# Mutating a helical minibinder against UPF0102 protein CSA76_04170

The target is UPF0102 protein CSA76_04170 from Spirochaetota, possibly a single domain of it: MELSSAEKGRRGEERASGYLTQKGYRIIEKRFRSGPGEVDIIAKDGESIVFIEVKAWNAFGSEDLEHSVNLRKQRKIKQTASLFLLSHPEFNGCPVRFDLVFLSWRTGKLDHWENAF

The starting design is an 89-residue minibinder: SNDDIDDLVNKAIDRVSQMSDKDIKTAVRRLSEALYGIDRLEADDEDDEDGPKLSPEERKELKEWIEELKKALLKLGKELAKEIKRRAQ

The predicted pose of the binder on its target:
């Protein structure tokens, strides 16, 4: 039987985190929340602080990658990232980046889009 | 939740007096960006391209979040302004 939505999300975040670590990113925090705002992964890539949204490929019954992250979701992520940065001045000198990671939980295919929004 | 926003902003407020001048300038810029983001969230609520997928409860939750953000961010802004004034003496 298929995994629940919560289990798929958790597994997707774990796979994305592993991928990012192998790529040399340092994971700062996972599932950082503020109300309805959430950032799946916060990481350092060299000097950059990176806020990552993880999306399940084909989870929507569509093959359309660029239609899987709506503008309202992007704005919530950016607002939540602003709160994080305000409370962590140690990252003030870091360039800020927003990435997408697309992941098929069935096949393990992963597509990482840097500076996606 | 209110606790998350208040915790984050109070953490920032508690550190204001110990921030370098450079860190204060960055905090002011980030505060301005956060307030702009709130304006975008409010403006796009009715005209979101993804359409009104928000239930009435989700819309209420978003509105409450925006109000809490505004209140907390204005509180931080006041503390930053007070510290800038202090250092100018």
């Amino acid at each position: 039987m298929e995994l629940s939505s919560a289990e798929k999300g958790r597994r997707g975040e774990e796979r994305a985190s592993g991928y990012l670590t192998q790529k040399g990113y340092r994971i700062i925090e996972k599932r950082f929340r503020s109300g309805p705002g959430e950032v799946d992964i916060i990481a350092k890539d060299g000097e950059s602080i990176v806020f990552i949204e993880v999306k399940a490929w084909n989870a929507f019954g569509s093959e359309d990658l660029e239609h899987s992250v709506n503008l309202r979701k992007q704005r919530k992520i950016k607002q939540t990232a602003s709160l994080f940065l305000l409370s962590h001045p140690e990252f003030n000198g870091c360039p800020v980046r927003f990435d997408l990671v697309f992941l098929s939980w069935r096949t393990g295919k992963l597509d990482h889009w840097e500076n996606a929004f | 939740s209110n606790d998350d926003i208040d915790d984050l902003v109070n953490k920032a407020i508690d550190r204001v007096s110990q921030m370098s001048d450079k860190d204060i300038k960055t905090a002011v810029r980030r505060l301005s960006e956060a307030l702009y983001g709130i304006d975008r969230l409010e403006a796009d609520d009715e005209d979101d391209e993804d359409g009104p997928k928000l239930s009435p409860e989700e819309r209420k939750e978003l509105k409450e979040w925006i109000e809490e953000l505004k209140k907390a961010l204005l509180k931080l802004g006041k503390e930053l302004a007070k510290e800038i004034k202090r250092r100018a003496q």

The site centers on a target helix running from basic R72, R75 and K76, past Q79, to hydrophobic L83, L85 and L86. The binder also reaches the following loop, around N92, and a strand and loop spanning E29 to G37. Every structure and outcome here is computed, and none is measured.

Each variant is built on the best design so far, called the working design. Mutations always refer to the binder.

## I38V

I38, in binder helix 2, grazes target Q79. Set against the starting design, the I38V variant is predicted to bind better.

Valine keeps the light contact, and binder W65 gains packing on target G35. Removing a methyl group may let the helices settle slightly differently. This variant becomes the working design.

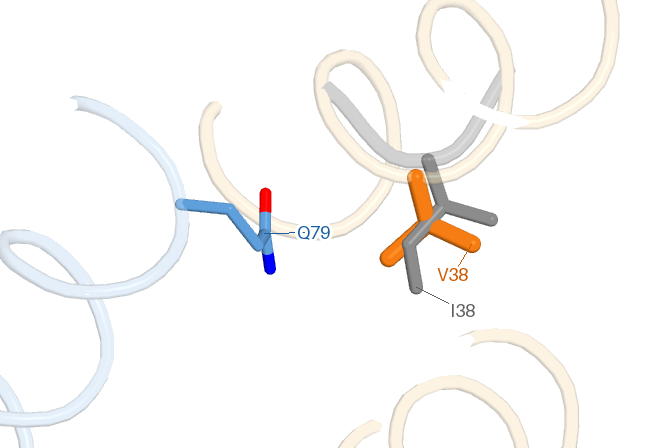
I38V beside target Q79, with the old side chain in gray, the new one in orange and the target in blue. In every panel, a dashed line is a polar contact in that particular model; the discussion ignores those that don't recur across predictions.

## E61Q

E61, in helix 3, rests on target P36. Versus the working design, the E61Q variant is predicted to be a much weaker binder.

It cannot be placed reliably on the target. Glutamine keeps the shape and drops the charge, and a contact with proline does not explain so large an effect.

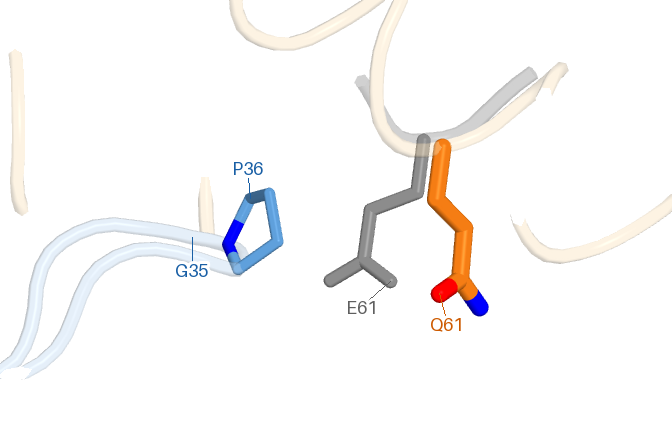
E61Q near target G35 and P36.

## A34T/D44W

In helix 2, the A34 backbone hydrogen-bonds to target Q79, and D44 forms a salt bridge with target R75. Modelled engagement of the target wanes sharply with A34T/D44W.

No dependable pose emerges. Tryptophan cannot keep the salt bridge, and branched threonine may crowd the target helix, so either could be responsible.

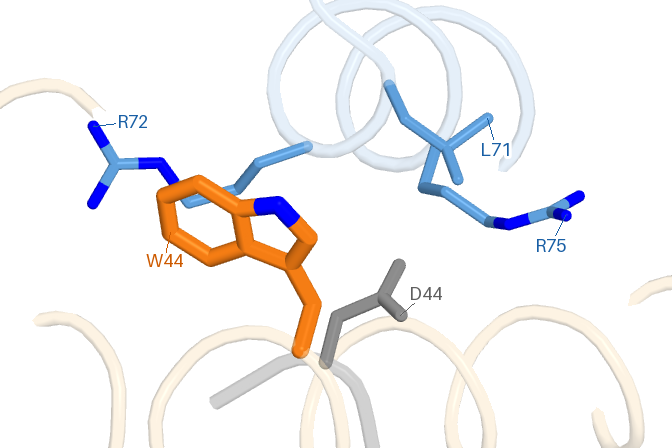
D44W with target L71, R72 and R75.

## V9A

V9, in helix 1, only brushes target L83. V9A is expected to make the binder far looser than the working design.

The variant's placement is uncertain. So slight a contact hardly accounts for this, but valine may help hold the binder's own helices together.

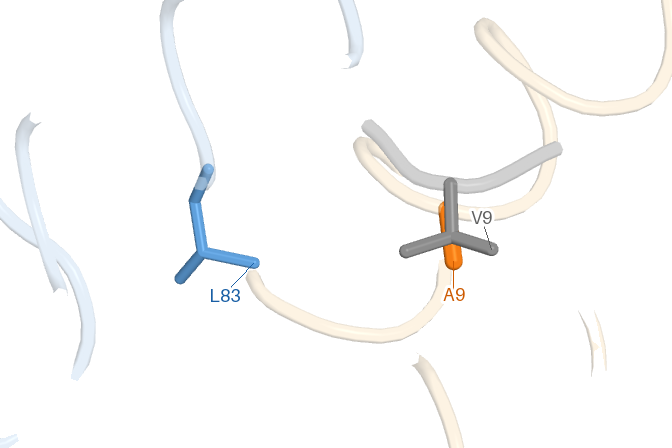
V9A next to target L83.

## K11Y/D23Q

K11 in helix 1 lightly touches target S87, while D23 in helix 2 hydrogen-bonds to target N92. The computed binding call for K11Y/D23Q is a large loss.

The complex has no well-defined arrangement. A longer side chain at 23 might misalign the hydrogen bond, or tyrosine might fit poorly at 11; the pair cannot separate these.

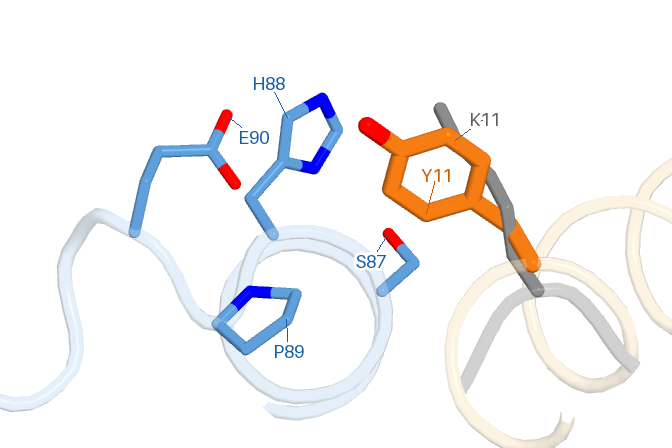
K11Y with target S87, H88, P89 and E90.

## A34G

Binder A34 meets target Q79 through its backbone. Taken on its own, A34G appears to strongly disfavor predicted binding.

The hydrogen bond survives, but binder W65 loses its packing on target G35. Glycine probably makes helix 2 less stable and leaves a small space unfilled.

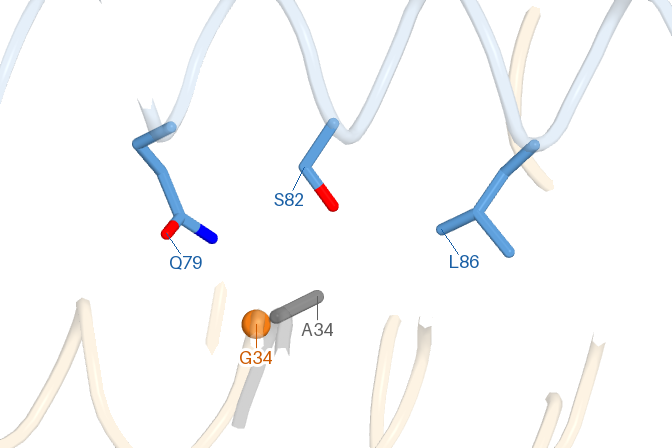
A34G facing target Q79, S82 and L86.

## L41D/L69D

L41 in helix 2 lies against target R75, K76 and Q79, and L69 in helix 3 against Q79 and L83. Compared with the working design, L41D/L69D shows far inferior modelled binding.

No trustworthy pose results. Although basic residues are nearby, burying short, charged side chains in place of leucines is probably costly. Neither mutation can be blamed alone.

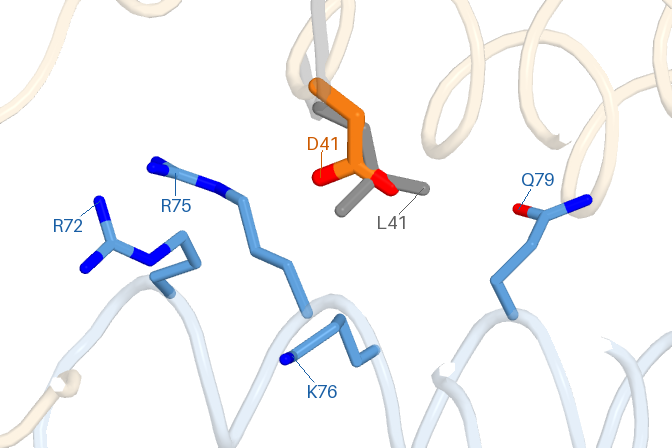
L41D laid onto the earlier design's pose, with target R72, R75, K76 and Q79.

## I5V/T26V

I5 in helix 1 skims target S34 and L83, and T26 in helix 2 packs against target N92. Versus the working design, I5V/T26V is predicted to be the stronger binder.

Both valines keep their predecessors' contacts, so the contacts explain neither the gain nor which mutation supplies it. Both join I38V in the working design.

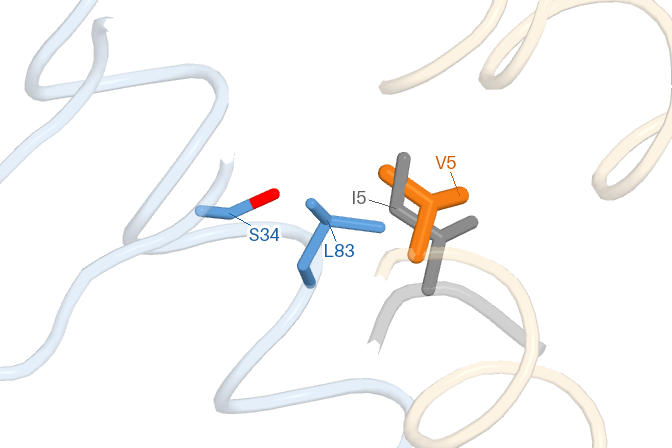
I5V near target S34 and L83.

## A34L

This variant enlarges binder A34, whose backbone bonds to target Q79. Computed engagement of the target falls steeply.

Leucine keeps that bond and adds packing on target Q79, S82, L83 and L86, while binder A12 reaches L86. However, binder L8, E61 and W65 lose their packing on target L83, P36 and G37, respectively. The larger side chain seems to act as a wedge, gaining local contacts at the expense of the wider fit.

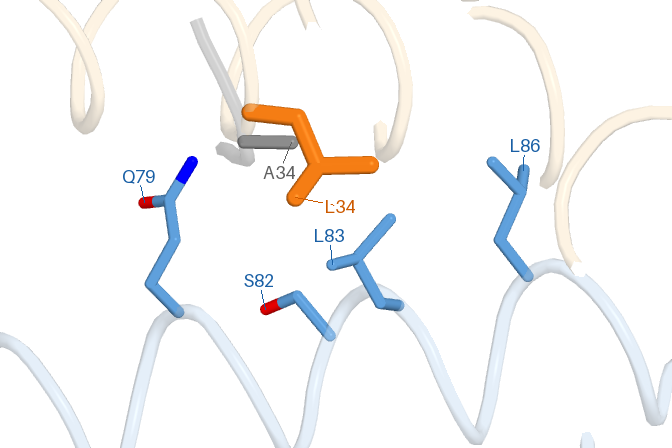
A34L among target Q79, S82, L83 and L86.

## D3L

D3, in the binder's N-terminal loop, pairs backbone to backbone with target R33 and sits near the like charge of target E29. D3L likely makes a much looser binder, according to the prediction.

The variant finds no convincing position. Relieving charge repulsion might seem helpful, but aspartate may support the local backbone shape, perhaps by capping helix 1.

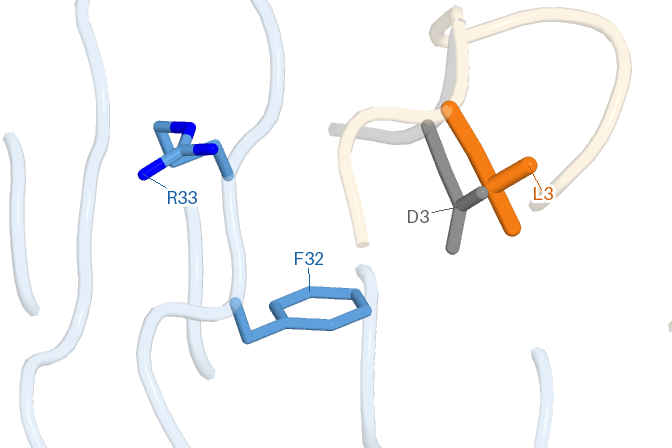
D3L beside target F32 and R33.

## L69Q

Binder L69 contacts target Q79 and L83. The predicted binding call for L69Q is a gain.

Glutamine keeps both contacts and adds a hydrogen bond to Q79. Binder W65 now packs against target L83, while binder L8 loses L83 and binder L54 loses target R72. A long, neutral amide plausibly suits this border between polar and hydrophobic surface. L69Q is carried forward.

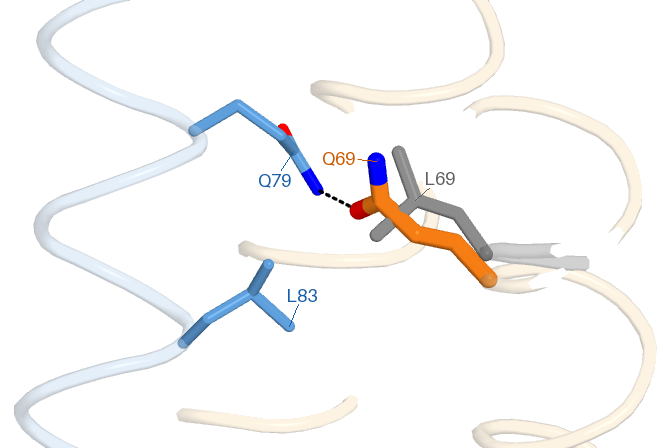
L69Q with target Q79 and L83.

## E61Y

Here an aromatic ring replaces binder E61, which leans on target P36. By itself, E61Y appears about neutral for modelled binding.

Tyrosine covers target G35 and P36 and hydrogen-bonds to the G35 backbone. Binder D44 gains packing on target R72, but binder W65 loses target K76. These changes may offset each other, and the working design keeps E61.

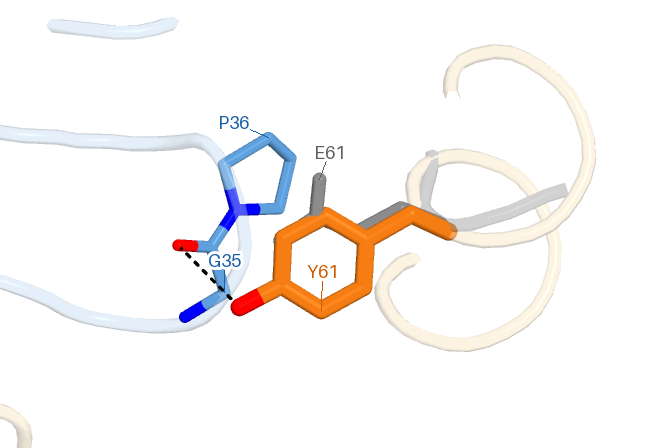
E61Y alongside target G35 and P36.

## E61S

Serine shortens the same side chain beside target P36. Set against the working design, the E61S variant is essentially indistinguishable in predicted binding.

Serine scarcely reaches P36, and binder D44 again picks up target R72. Neither charge nor close packing seems essential at 61, which leaves the glutamine result unexplained. E61 stays.

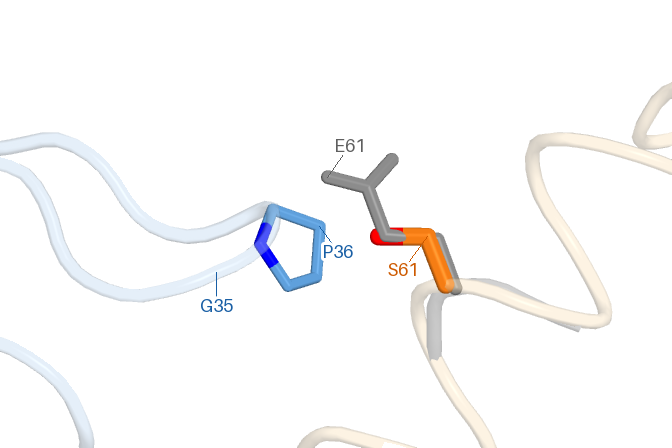
E61S near target G35 and P36.

## L76R

L76, in helix 3, sits against target L86. Versus the working design, L76R is expected to be by far the weaker binder.

No reliable complex is obtained. Arginine probably pushes a charge into a hydrophobic contact where nothing compensates for it.

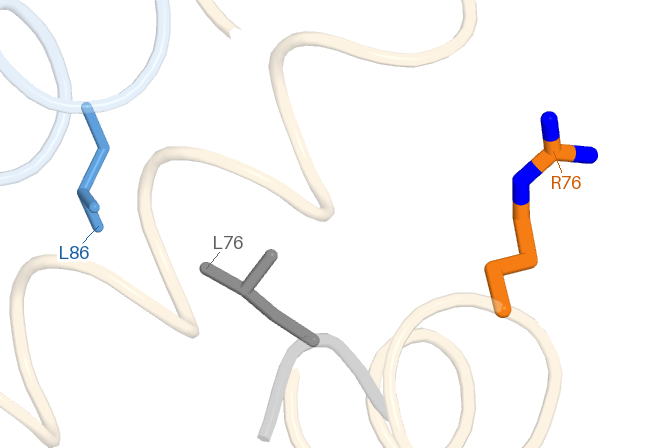
L76R laid onto the earlier design's pose, beside target L86.

## L8T/L76K

L8 in helix 1 contacts target F32 and S87, and binder L76 contacts target L86. Predicted engagement drops markedly with L8T/L76K.

The pose is unresolved. This fits the idea that position 76 tolerates positive charge poorly, though the smaller, more polar threonine at 8 could also contribute.

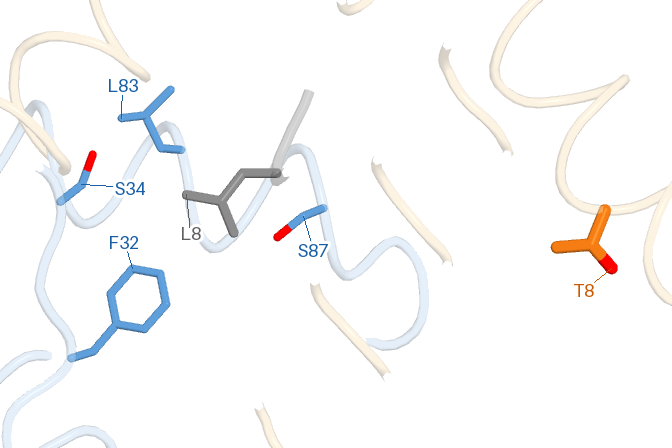
L8T laid onto the earlier design's pose, with target F32, S34, L83 and S87.

## R30N/L41K

In helix 2, R30 lies across target L85 and L86, and L41 against target R75, K76 and Q79. R30N/L41K is computed to make the binder much looser.

Its position on the target is unclear. Asparagine may be too short to cover the leucines, and lysine brings positive charge to an already basic patch. Either or both could matter.

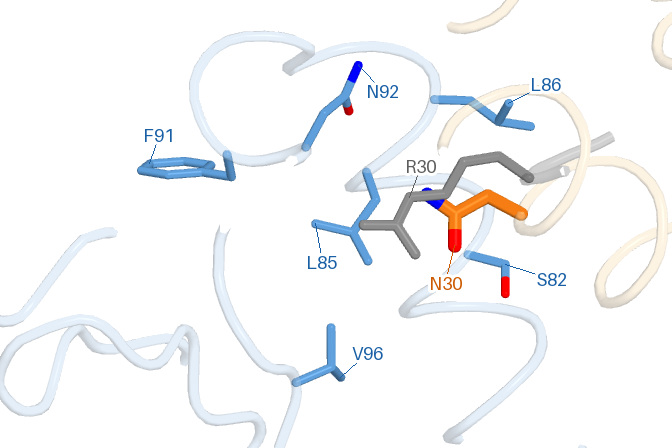
R30N with target S82, L85, L86, F91, N92 and V96.

## N2D/D50K

Both positions lie in binder loops: N2 rests on target R33, and D50 has no consistent target contact. The modelled binding call for N2D/D50K is no appreciable change.

D2 retains the R33 contact, K50 grazes target N70, L71 and R72, and binder D47 gains a backbone hydrogen bond to R72. These peripheral contacts are probably too mobile to add much. Neither mutation is kept.

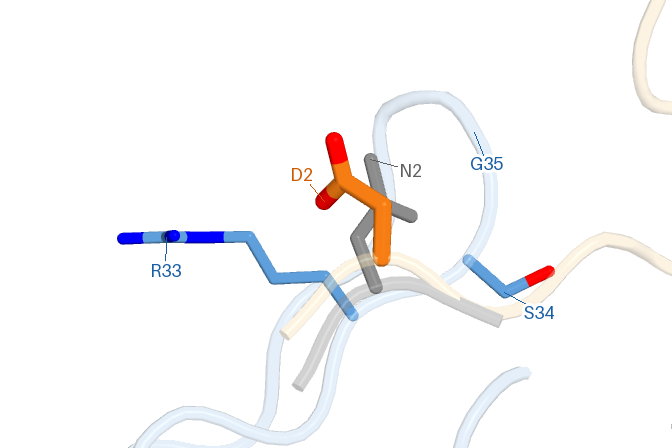
N2D beside target R33, S34 and G35.

## D3W/L41S

Binder D3 pairs with the backbone of target R33, and binder L41 nestles against target R75, K76 and Q79. Taken together, the mutations appear to heavily disfavor predicted binding.

No credible pose is found. Tryptophan may disturb the start of helix 1, and serine would give up most of leucine's packing, but their effects are not isolated.

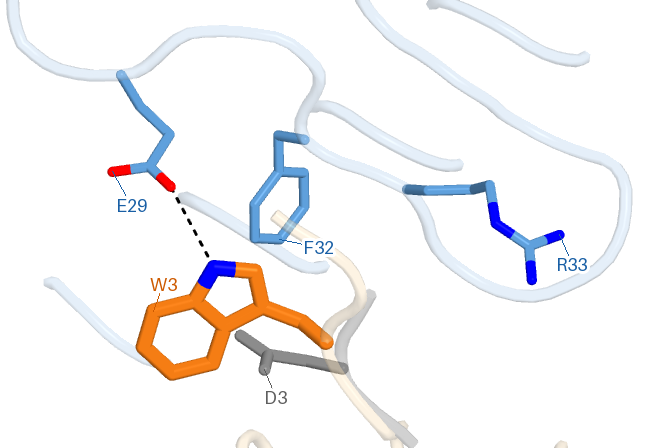
D3W near target E29, F32 and R33.

## The final design: I5V/T26V/I38V/L69Q

The best design overall is predicted to bind far better than the start, with a confidently modelled interface: SNDDVDDLVNKAIDRVSQMSDKDIKVAVRRLSEALYGVDRLEADDEDDEDGPKLSPEERKELKEWIEEQKKALLKLGKELAKEIKRRAQ

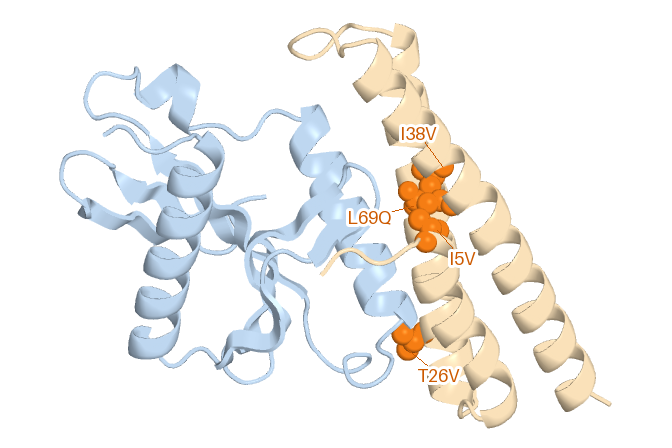
The final complex, with the target in pale blue, the binder in pale orange and the side chains changed by I5V/T26V/I38V/L69Q as orange spheres.

## What this target wants from a binder

The predictions favor uncharged side chains around target Q79 and L83. Binder W65, never varied here, bridges that helix and the target's S34–G37 segment. Beside it, they favor glutamine at 69 for packing plus a hydrogen bond, valine at 38, and alanine over glycine or leucine at 34. Valines at 5 and 26 are supported only as a pair.

Binder L8, L41 and L76 and the long R30 side chain supply further packing, although only position 76 is tested alone. Polar contacts ring this center: binder D44 with target R75, D23 with target N92, R15 with the backbone of target S87, and the N-terminal backbone with target R31 and R33.

The predictions argue against positive charge at 76, shrinking V9, bulky hydrophobic replacements for D3 and, from paired mutations only, polar or charged replacements for L41. Position 61 accepts tyrosine or serine but, for unclear reasons, not glutamine. Added contacts appear worthwhile only when the rest of the interface can accommodate them.